# Swaps in a minibinder against a carrier domain-containing protein

The target is a carrier domain-containing protein from Planctomycetaceae.

Target sequence: MQKTEFLELLDELFDLQPGTVQATDDIQKIPGWGSLSFVGLIALIDEEYGVEISPTQILGSGQVNELITQIQTALTARQAA

Starting binder sequence: SISDRNGKELVRIIDGPIQIDFKELEKQIEEKAKEKKPNAKENAKLMKIHLKRMIETYEKLKKGEGEYLDLVREIGRNFSAFQQLRKN

Co-folded model of the target and the binder:
Amino acid sequence: MQKTEFLELLDELFDLQPGTVQATDDIQKIPGWGSLSFVGLIALIDEEYGVEISPTQILGSGQVNELITQIQTALTARQAA
Amino acid sequence: SISDRNGKELVRIIDGPIQIDFKELEKQIEEKAKEKKPNAKENAKLMKIHLKRMIETYEKLKKGEGEYLDLVREIGRNFSAFQQLRKN
Repeated sequence: MQKTEFLELLDELFDLQPGTVQATDDIQKIPGWGSLSFVGLIALIDEEYGVEISPTQILGSGQVNELITQIQTALTARQAA
Repeated sequence: SISDRNGKELVRIIDGPIQIDFKELEKQIEEKAKEKKPNAKENAKLMKIHLKRMIETYEKLKKGEGEYLDLVREIGRNFSAFQQLRKN
């Protein structure tokens, strides 16, 4: 997983200019955050990475970098199995 | 019930249906259909199909039918497809 590619996916999801979302941003304060973008994020993670990150884990991540860490951890665990 | 503002929405997904308003997406379909790009009307038609699927899936979610997270993911996938068509 490349961090910059995920940030670009978030820019697209939130309908923002490329390069707008930063790893230090609070996910729930990103412009465009709401019910549809939240369910879109759940689907995006499943489609792009094939890992199970629960809605609770997403909401508990705070900053984007914490969500990235959770996705990377899940990818490493899946690959080791 | 467990609550904070964004945690309320998640807790409601777990304990009941998420609150989704599709009115903005309906407006975006109408705006897309008015564009002068070659495939604008076709893309607006496809956006409408994805919106219909989102609404139908949302109704199942509200009724508690099927697997809750699978339905949430289906709504999200159709939203992503809708947005790709809108940006075309």

Every structure here, and every gain, loss or tie in binding, is a computed estimate rather than a measurement.

## N6W

Q: What is the binder swap N6W likely to do to binding?

A: Likely nothing, compared with the template, meaning the best design so far. N6, in helix 1, has no lasting contact with the target, whereas tryptophan lies across target E52, I53, S54 and P55. The binder shifts, gaining helix 1 contacts but losing some in helix 3, so the changes may cancel. The starting design remains the template.

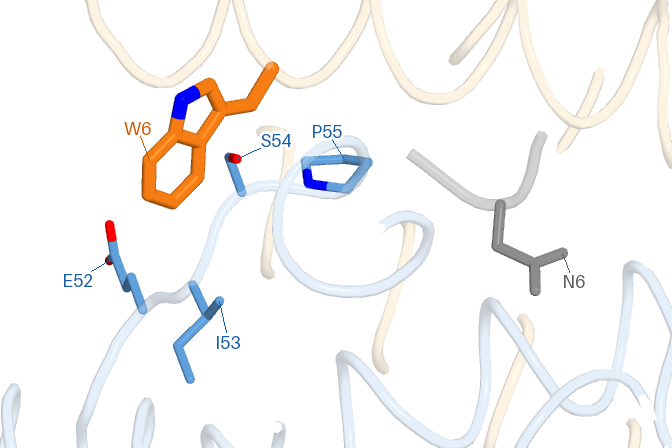
N6W beside target E52, I53, S54 and P55, with the old binder laid onto the new pose, the old side chain gray, the new one orange and target residues blue. The close-ups each come from a single predicted structure, whose polar contacts are dashed; a bond that most other predictions lack is treated as absent in the text.

## R86L

Q: Is predicted binding increased, decreased or unchanged by R86L?

A: Decreased, by a wide margin. R86, in helix 3, forms a salt bridge with D15 in a target loop. Leucine cannot pair with that acid, but this mutant has no reliably modelled placement on the target, so the cause is uncertain. R86 stays.

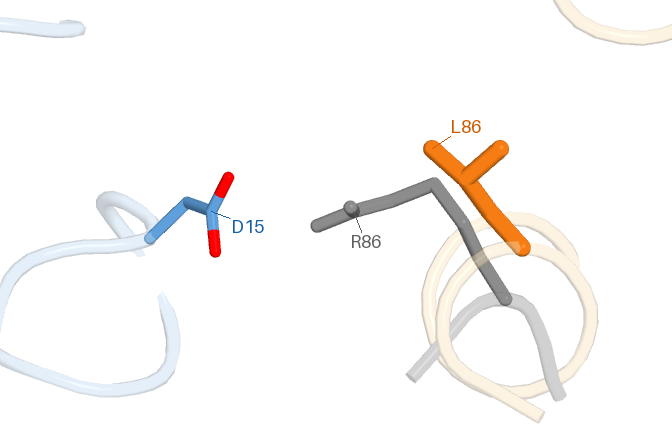
R86L and target D15.

## I75V

Q: Assume I75V is introduced. Is binding predicted to drop?

A: No, it is predicted to stay level. I75, in helix 3, only grazes target V39. The smaller valine settles against it, and binder R73 gains a salt bridge to target E52. Either branched hydrophobic side chain seems acceptable here, and the template keeps I75.

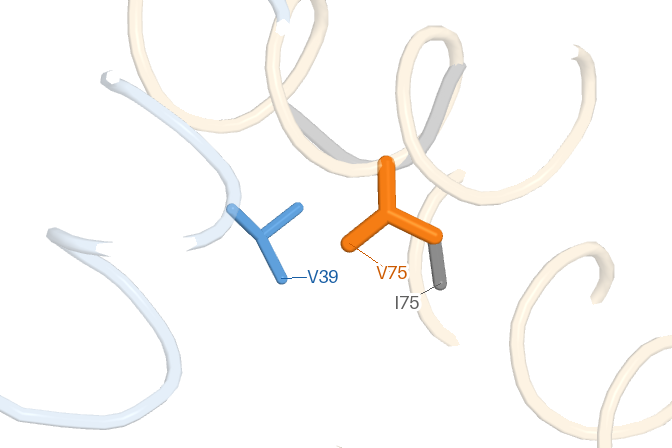
I75V and target V39.

## Y58F+Q83R

Q: Up, down or flat: predicted binding after Y58F+Q83R?

A: Up. In helix 2, Y58 has no stable contact, while phenylalanine, lacking the polar hydroxyl, meets hydrophobic target L36 and V39. In helix 3, Q83 just brushes target L13. Arginine rests against L13, forms a salt bridge with target E12 and hydrogen bonds to its backbone.

The binder also shifts, and its S3 and N6 hydrogen bond to target E52. Both swaps make chemical sense, but neither can be credited alone. This mutant becomes the template.

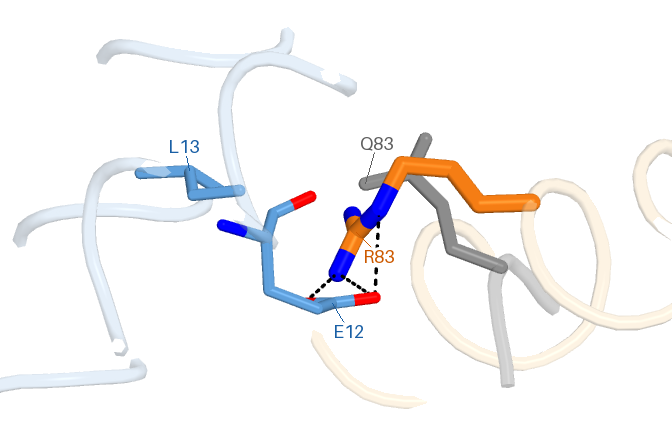
Q83R with target E12 and L13.

## N6G+R86S

Q: Is N6G+R86S expected to make the binder stick better?

A: No, predicted binding is worse. In helix 1, N6 hydrogen bonds to target E52 and lies against S54 and P55, whereas glycine keeps only a glancing contact with P55. In helix 3, serine gives up R86's salt bridge to target D15. Either loss could matter, as could glycine's tendency to loosen a helix. Neither swap is kept.

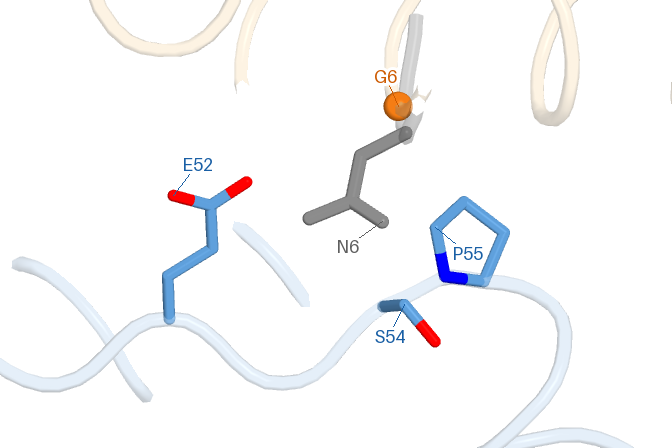
N6G with target E52, S54 and P55.

## L10K+F79D

Q: What is L10K+F79D likely to do to binding?

A: Likely diminish it sharply. L10, in helix 1, nestles among target F38, V39, I42 and P55, and lysine holds none of these contacts. F79, in helix 3, covers target L36 and S37, while aspartate retains just L36. Both swaps bring charge to a largely hydrophobic surface, a plausible cause, though their shares are unknown. The template stands.

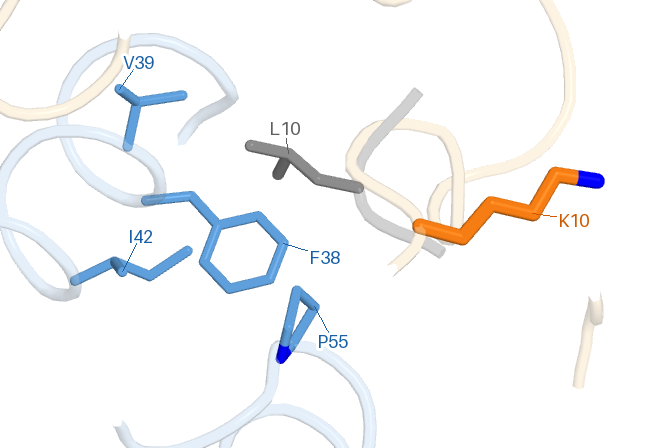
L10K with target F38, V39, I42 and P55.

## G76A

Q: Classify the predicted effect of G76A on binding: increased, decreased or unchanged?

A: Increased, and greatly. G76, in helix 3, skims target A43, and alanine lightly touches V39, G40 and A43. Binder L69 and R73 gain contacts with target D46 and E47 respectively, while binder F58 leaves target L36 and V39.

Such light contact hardly explains so large a gain. The added methyl may fill a shallow gap, and alanine may steady the helix better than glycine. This mutant becomes the template.

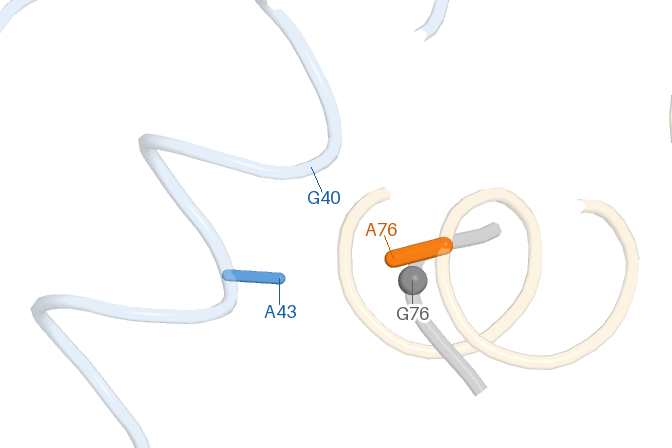
G76A with target G40 and A43.

## I20K+P38G

Q: Suppose I20K+P38G is introduced. Is binding predicted to drop?

A: No, it is predicted to rise. I20, in helix 1, leans on target S35, while lysine makes no lasting contact. Binder position 38, in a loop, stays off the target as either proline or glycine.

Elsewhere, binder I18 takes over from Q19 in making a backbone hydrogen bond to target S35, and also meets L36. Binder S3 regains a hydrogen bond to target E52. The benefit appears indirect and cannot be assigned to one swap. This mutant becomes the template.

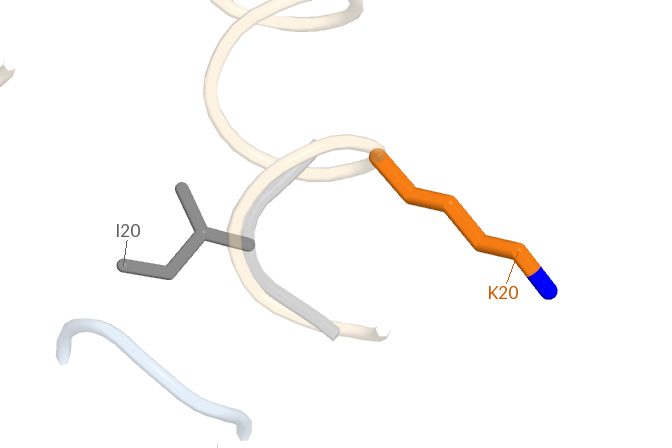
I20K, with the old binder laid onto the new pose and no target residue near enough to draw.

## L69D+I75V

Q: Is modelled binding up, down or flat after L69D+I75V?

A: Far down. In helix 3, L69 lies against target D46 and E52, whereas aspartate scarcely reaches E52. Valine at 75 loosens the contact with target V39. The binder shifts, and its S3 and N6 lose their hydrogen bonds to E52.

Since I75V was neutral on an earlier template, suspicion falls on placing an acid beside the target's acids, though L69D is not tested alone. Both swaps are dropped.

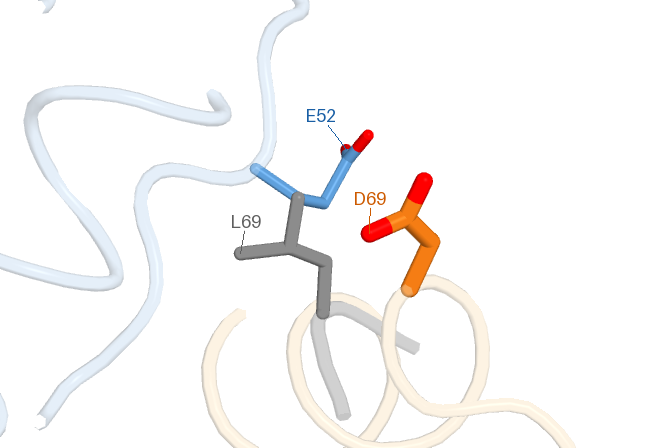
L69D and target E52, with the old binder laid onto the new pose.

## G16D+I55K

Q: Does G16D+I55K improve the binder's predicted hold on the target?

A: No, it stays roughly where it was. Neither position 16 in helix 1 nor position 55 in helix 2 engages the target steadily, before or after. That is probably why the new charges are tolerated. The template is unchanged.

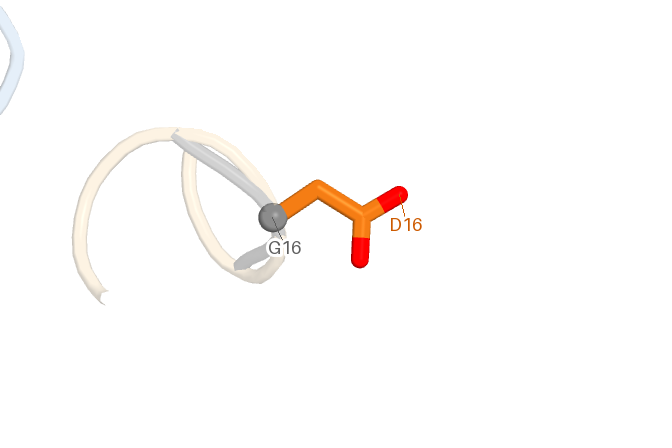
G16D, with no target residue near enough to draw.

## R77N

Q: What is R77N likely to do to binding?

A: Likely nothing. R77, in helix 3, forms a salt bridge with target E47, which the shorter, neutral asparagine only grazes. Binder E9 gains contact with target T56. The bridge seems dispensable, but with no predicted gain the template keeps R77.

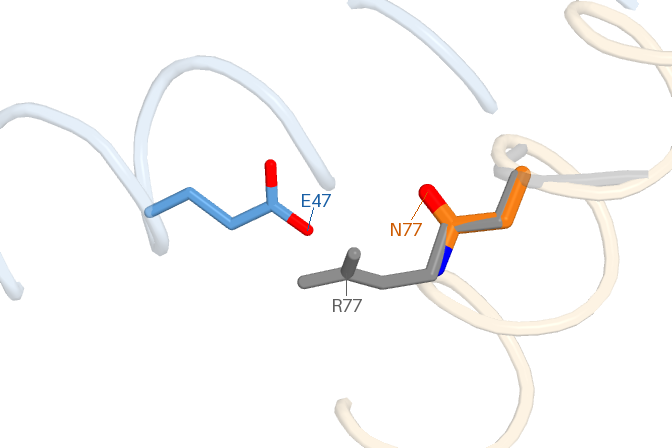
R77N and target E47.

## R77H

Q: Does R77H leave predicted binding increased, decreased or unchanged?

A: Essentially unchanged. Histidine replaces the salt bridge by resting against target E47 and hydrogen bonding to it, and binder E9 again meets target T56. Arginine, asparagine and histidine fare alike, suggesting this site asks little of the binder. R77 stays.

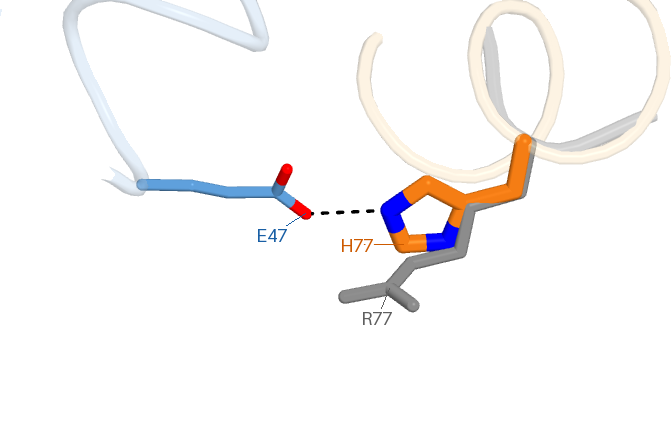
R77H and target E47.

## I2L+L69M

Q: Assume I2L+L69M is introduced. Is binding predicted to fall?

A: No, it is predicted to hold level. At position 2 in helix 1, leucine brushes target E52 just as isoleucine does. Methionine at 69 preserves leucine's contacts with target D46 and E52 and also reaches I42. Binder F22 and M54 gain contact with target L36. Both swaps conserve hydrophobic character, and the extra contacts bring no clear benefit. Neither is adopted.

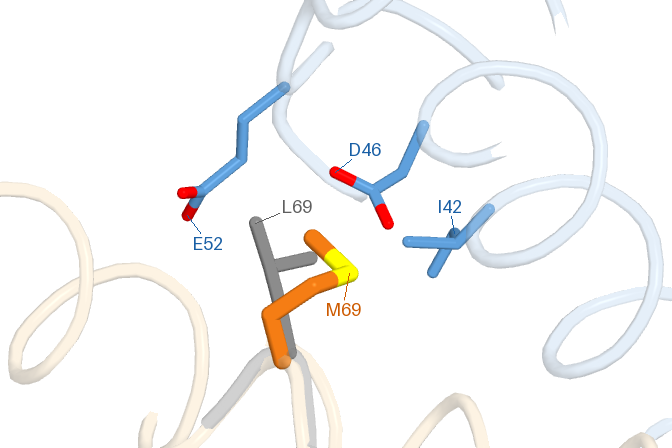
L69M with target I42, D46 and E52.

## D21L

Q: Up, down or flat: expected binding after D21L?

A: Flat. D21, in helix 1, hydrogen bonds to the backbone of target S35 and L36 and sits against L36. Leucine keeps the L36 contact but cannot make those bonds, so hydrophobic contact may compensate.

Binder R86 also loses its salt bridge to target D15. Losing that bridge is therefore unlikely to be the whole explanation for R86L. The template keeps D21.

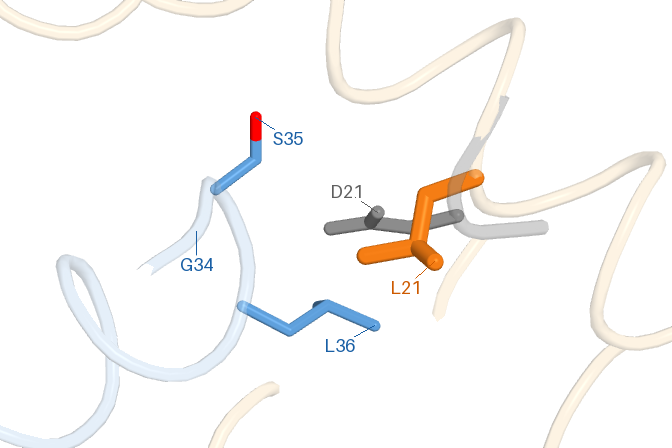
D21L with target G34, S35 and L36.

## R77E+K87Y

Q: Would R77E+K87Y be expected to tighten binding?

A: No, predicted binding stays about the same. In helix 3, glutamate at 77 replaces a salt bridge with a like charge near target E47. Binder R73 now pairs with E47, perhaps offsetting the repulsion. Tyrosine at 87 trades lysine's salt bridge to target D15 for a hydrogen bond and close contact, and binder R86 again loses its bridge. Neither swap carries forward.

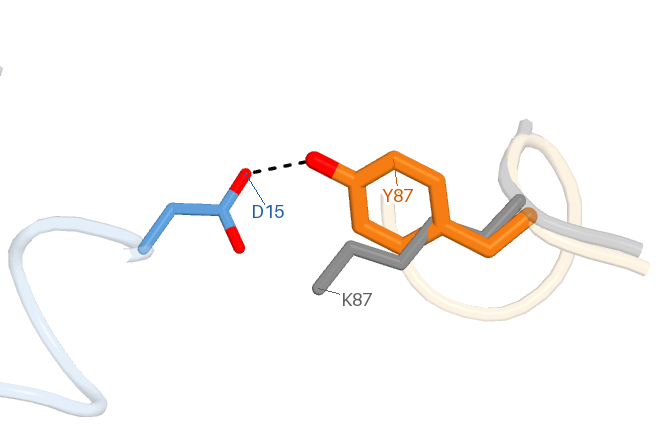
K87Y and target D15.

## I18M+M54V

Q: What is I18M+M54V likely to do to binding?

A: Likely very little. Methionine at 18, in helix 1, keeps isoleucine's contacts with target S35 and L36, though the backbone hydrogen bond to S35 goes, as do binder D21's bonds to the target backbone. Position 54, in helix 2, skims target L36 either way. Keeping hydrophobic cover here may matter more than those bonds. The template stands.

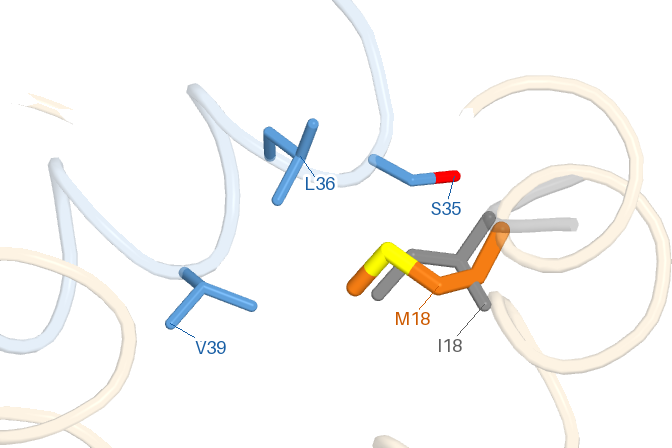
I18M with target S35, L36 and V39.

## I2K

Q: Classify predicted binding after I2K: increased, decreased or unchanged?

A: Unchanged. I2 only grazes target E52, while lysine lies along it and hydrogen bonds to its backbone. This position near the start of helix 1 may be too mobile for the new bond to count for much. I2 stays.

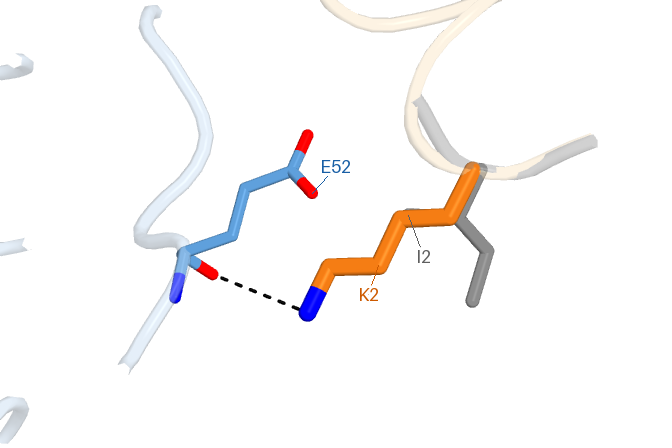
I2K and target E52.

## L25M+L69K

Q: With L25M+L69K introduced, is binding predicted to drop?

A: No, it is predicted to stay level. Methionine at 25, in helix 1, touches target L36 as leucine does. Lysine at 69 keeps the contacts with target D46 and E52, without forming a salt bridge. Binder R73 pairs with target E47, and binder D21 loses its bonds to the target backbone.

Leucine, methionine and lysine all offer a carbon-rich side chain without negative charge, which may be what position 69 needs. The template is retained.

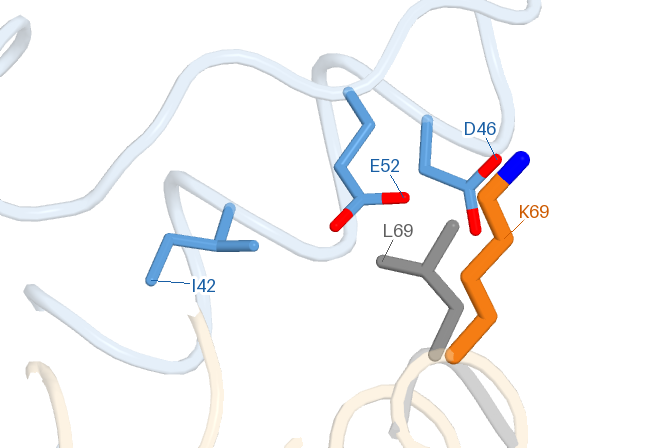
L69K with target I42, D46 and E52.

## I14S+I18W

Q: Up, down or flat: predicted binding after I14S+I18W?

A: Steeply down. In helix 1, I14 presses against target S35 and F38, which the small, polar serine hardly reaches. Tryptophan at 18 keeps target S35 and L36 and adds V39, but the backbone hydrogen bond to S35 is lost. Binder L10 trades target P55 for V39.

That bond also vanished with I18M at no clear cost, so lost cover over target F38 or tryptophan's bulk is a likelier cause. The mutant cannot separate them, and neither swap is kept.

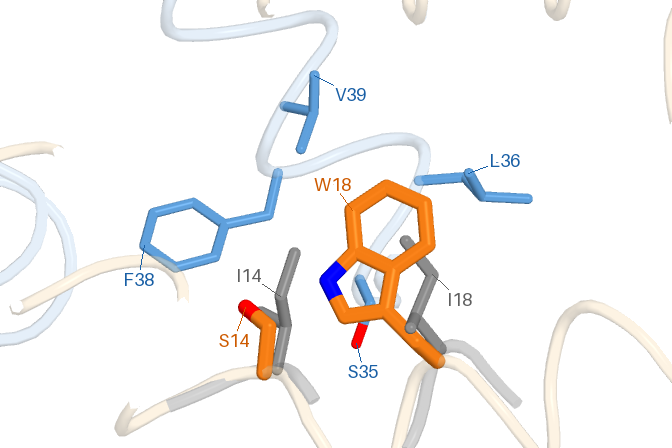
I18W and I14S with target S35, L36, F38 and V39.

## The resulting design

The best design carries I20K+P38G+Y58F+G76A+Q83R. It is predicted to bind far better than the starting binder, and its interface is modelled with confidence.

Final sequence: SISDRNGKELVRIIDGPIQKDFKELEKQIEEKAKEKKGNAKENAKLMKIHLKRMIETFEKLKKGEGEYLDLVREIARNFSAFRQLRKN

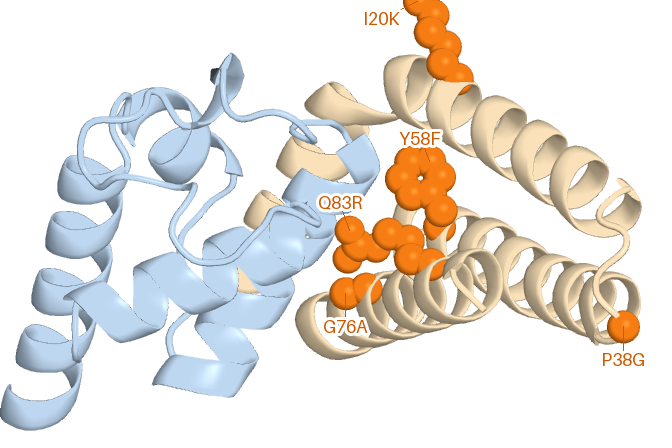
The final complex, with the target pale blue, the binder pale orange and side chains that differ from the start as orange spheres.

## What this target wants from a binder

The predictions favor hydrophobic cover over target L36, F38, V39, I42 and P55. Binder L10, I13 and I14 gather around target F38, binder I18, L25 and F79 cover target L36, and binder V72 and I75 meet target I42 and V39 respectively. Alanine is strongly favored over glycine at binder position 76, facing target G40 and A43.

Polar partners surround this patch. Binder S3 and N6 hydrogen bond to target E52, and binder R83 to the backbone of target L13. Binder R73 and R77 pair with target D46 and E47 respectively, and binder R86 and K87 with target D15. The predictions favor keeping arginine at 86, although its salt bridge can lapse without clear cost. Position 69 accepts leucine, methionine or lysine, and positions 2 and 77 are permissive.

The predictions argue against charge at binder positions 10 and 79, aspartate at 69, glycine at 6, and serine at 14 alongside tryptophan at 18. Each of these warnings comes from a pair of swaps, so individual blame is uncertain. Extra contacts at the rim alone bring little predicted benefit.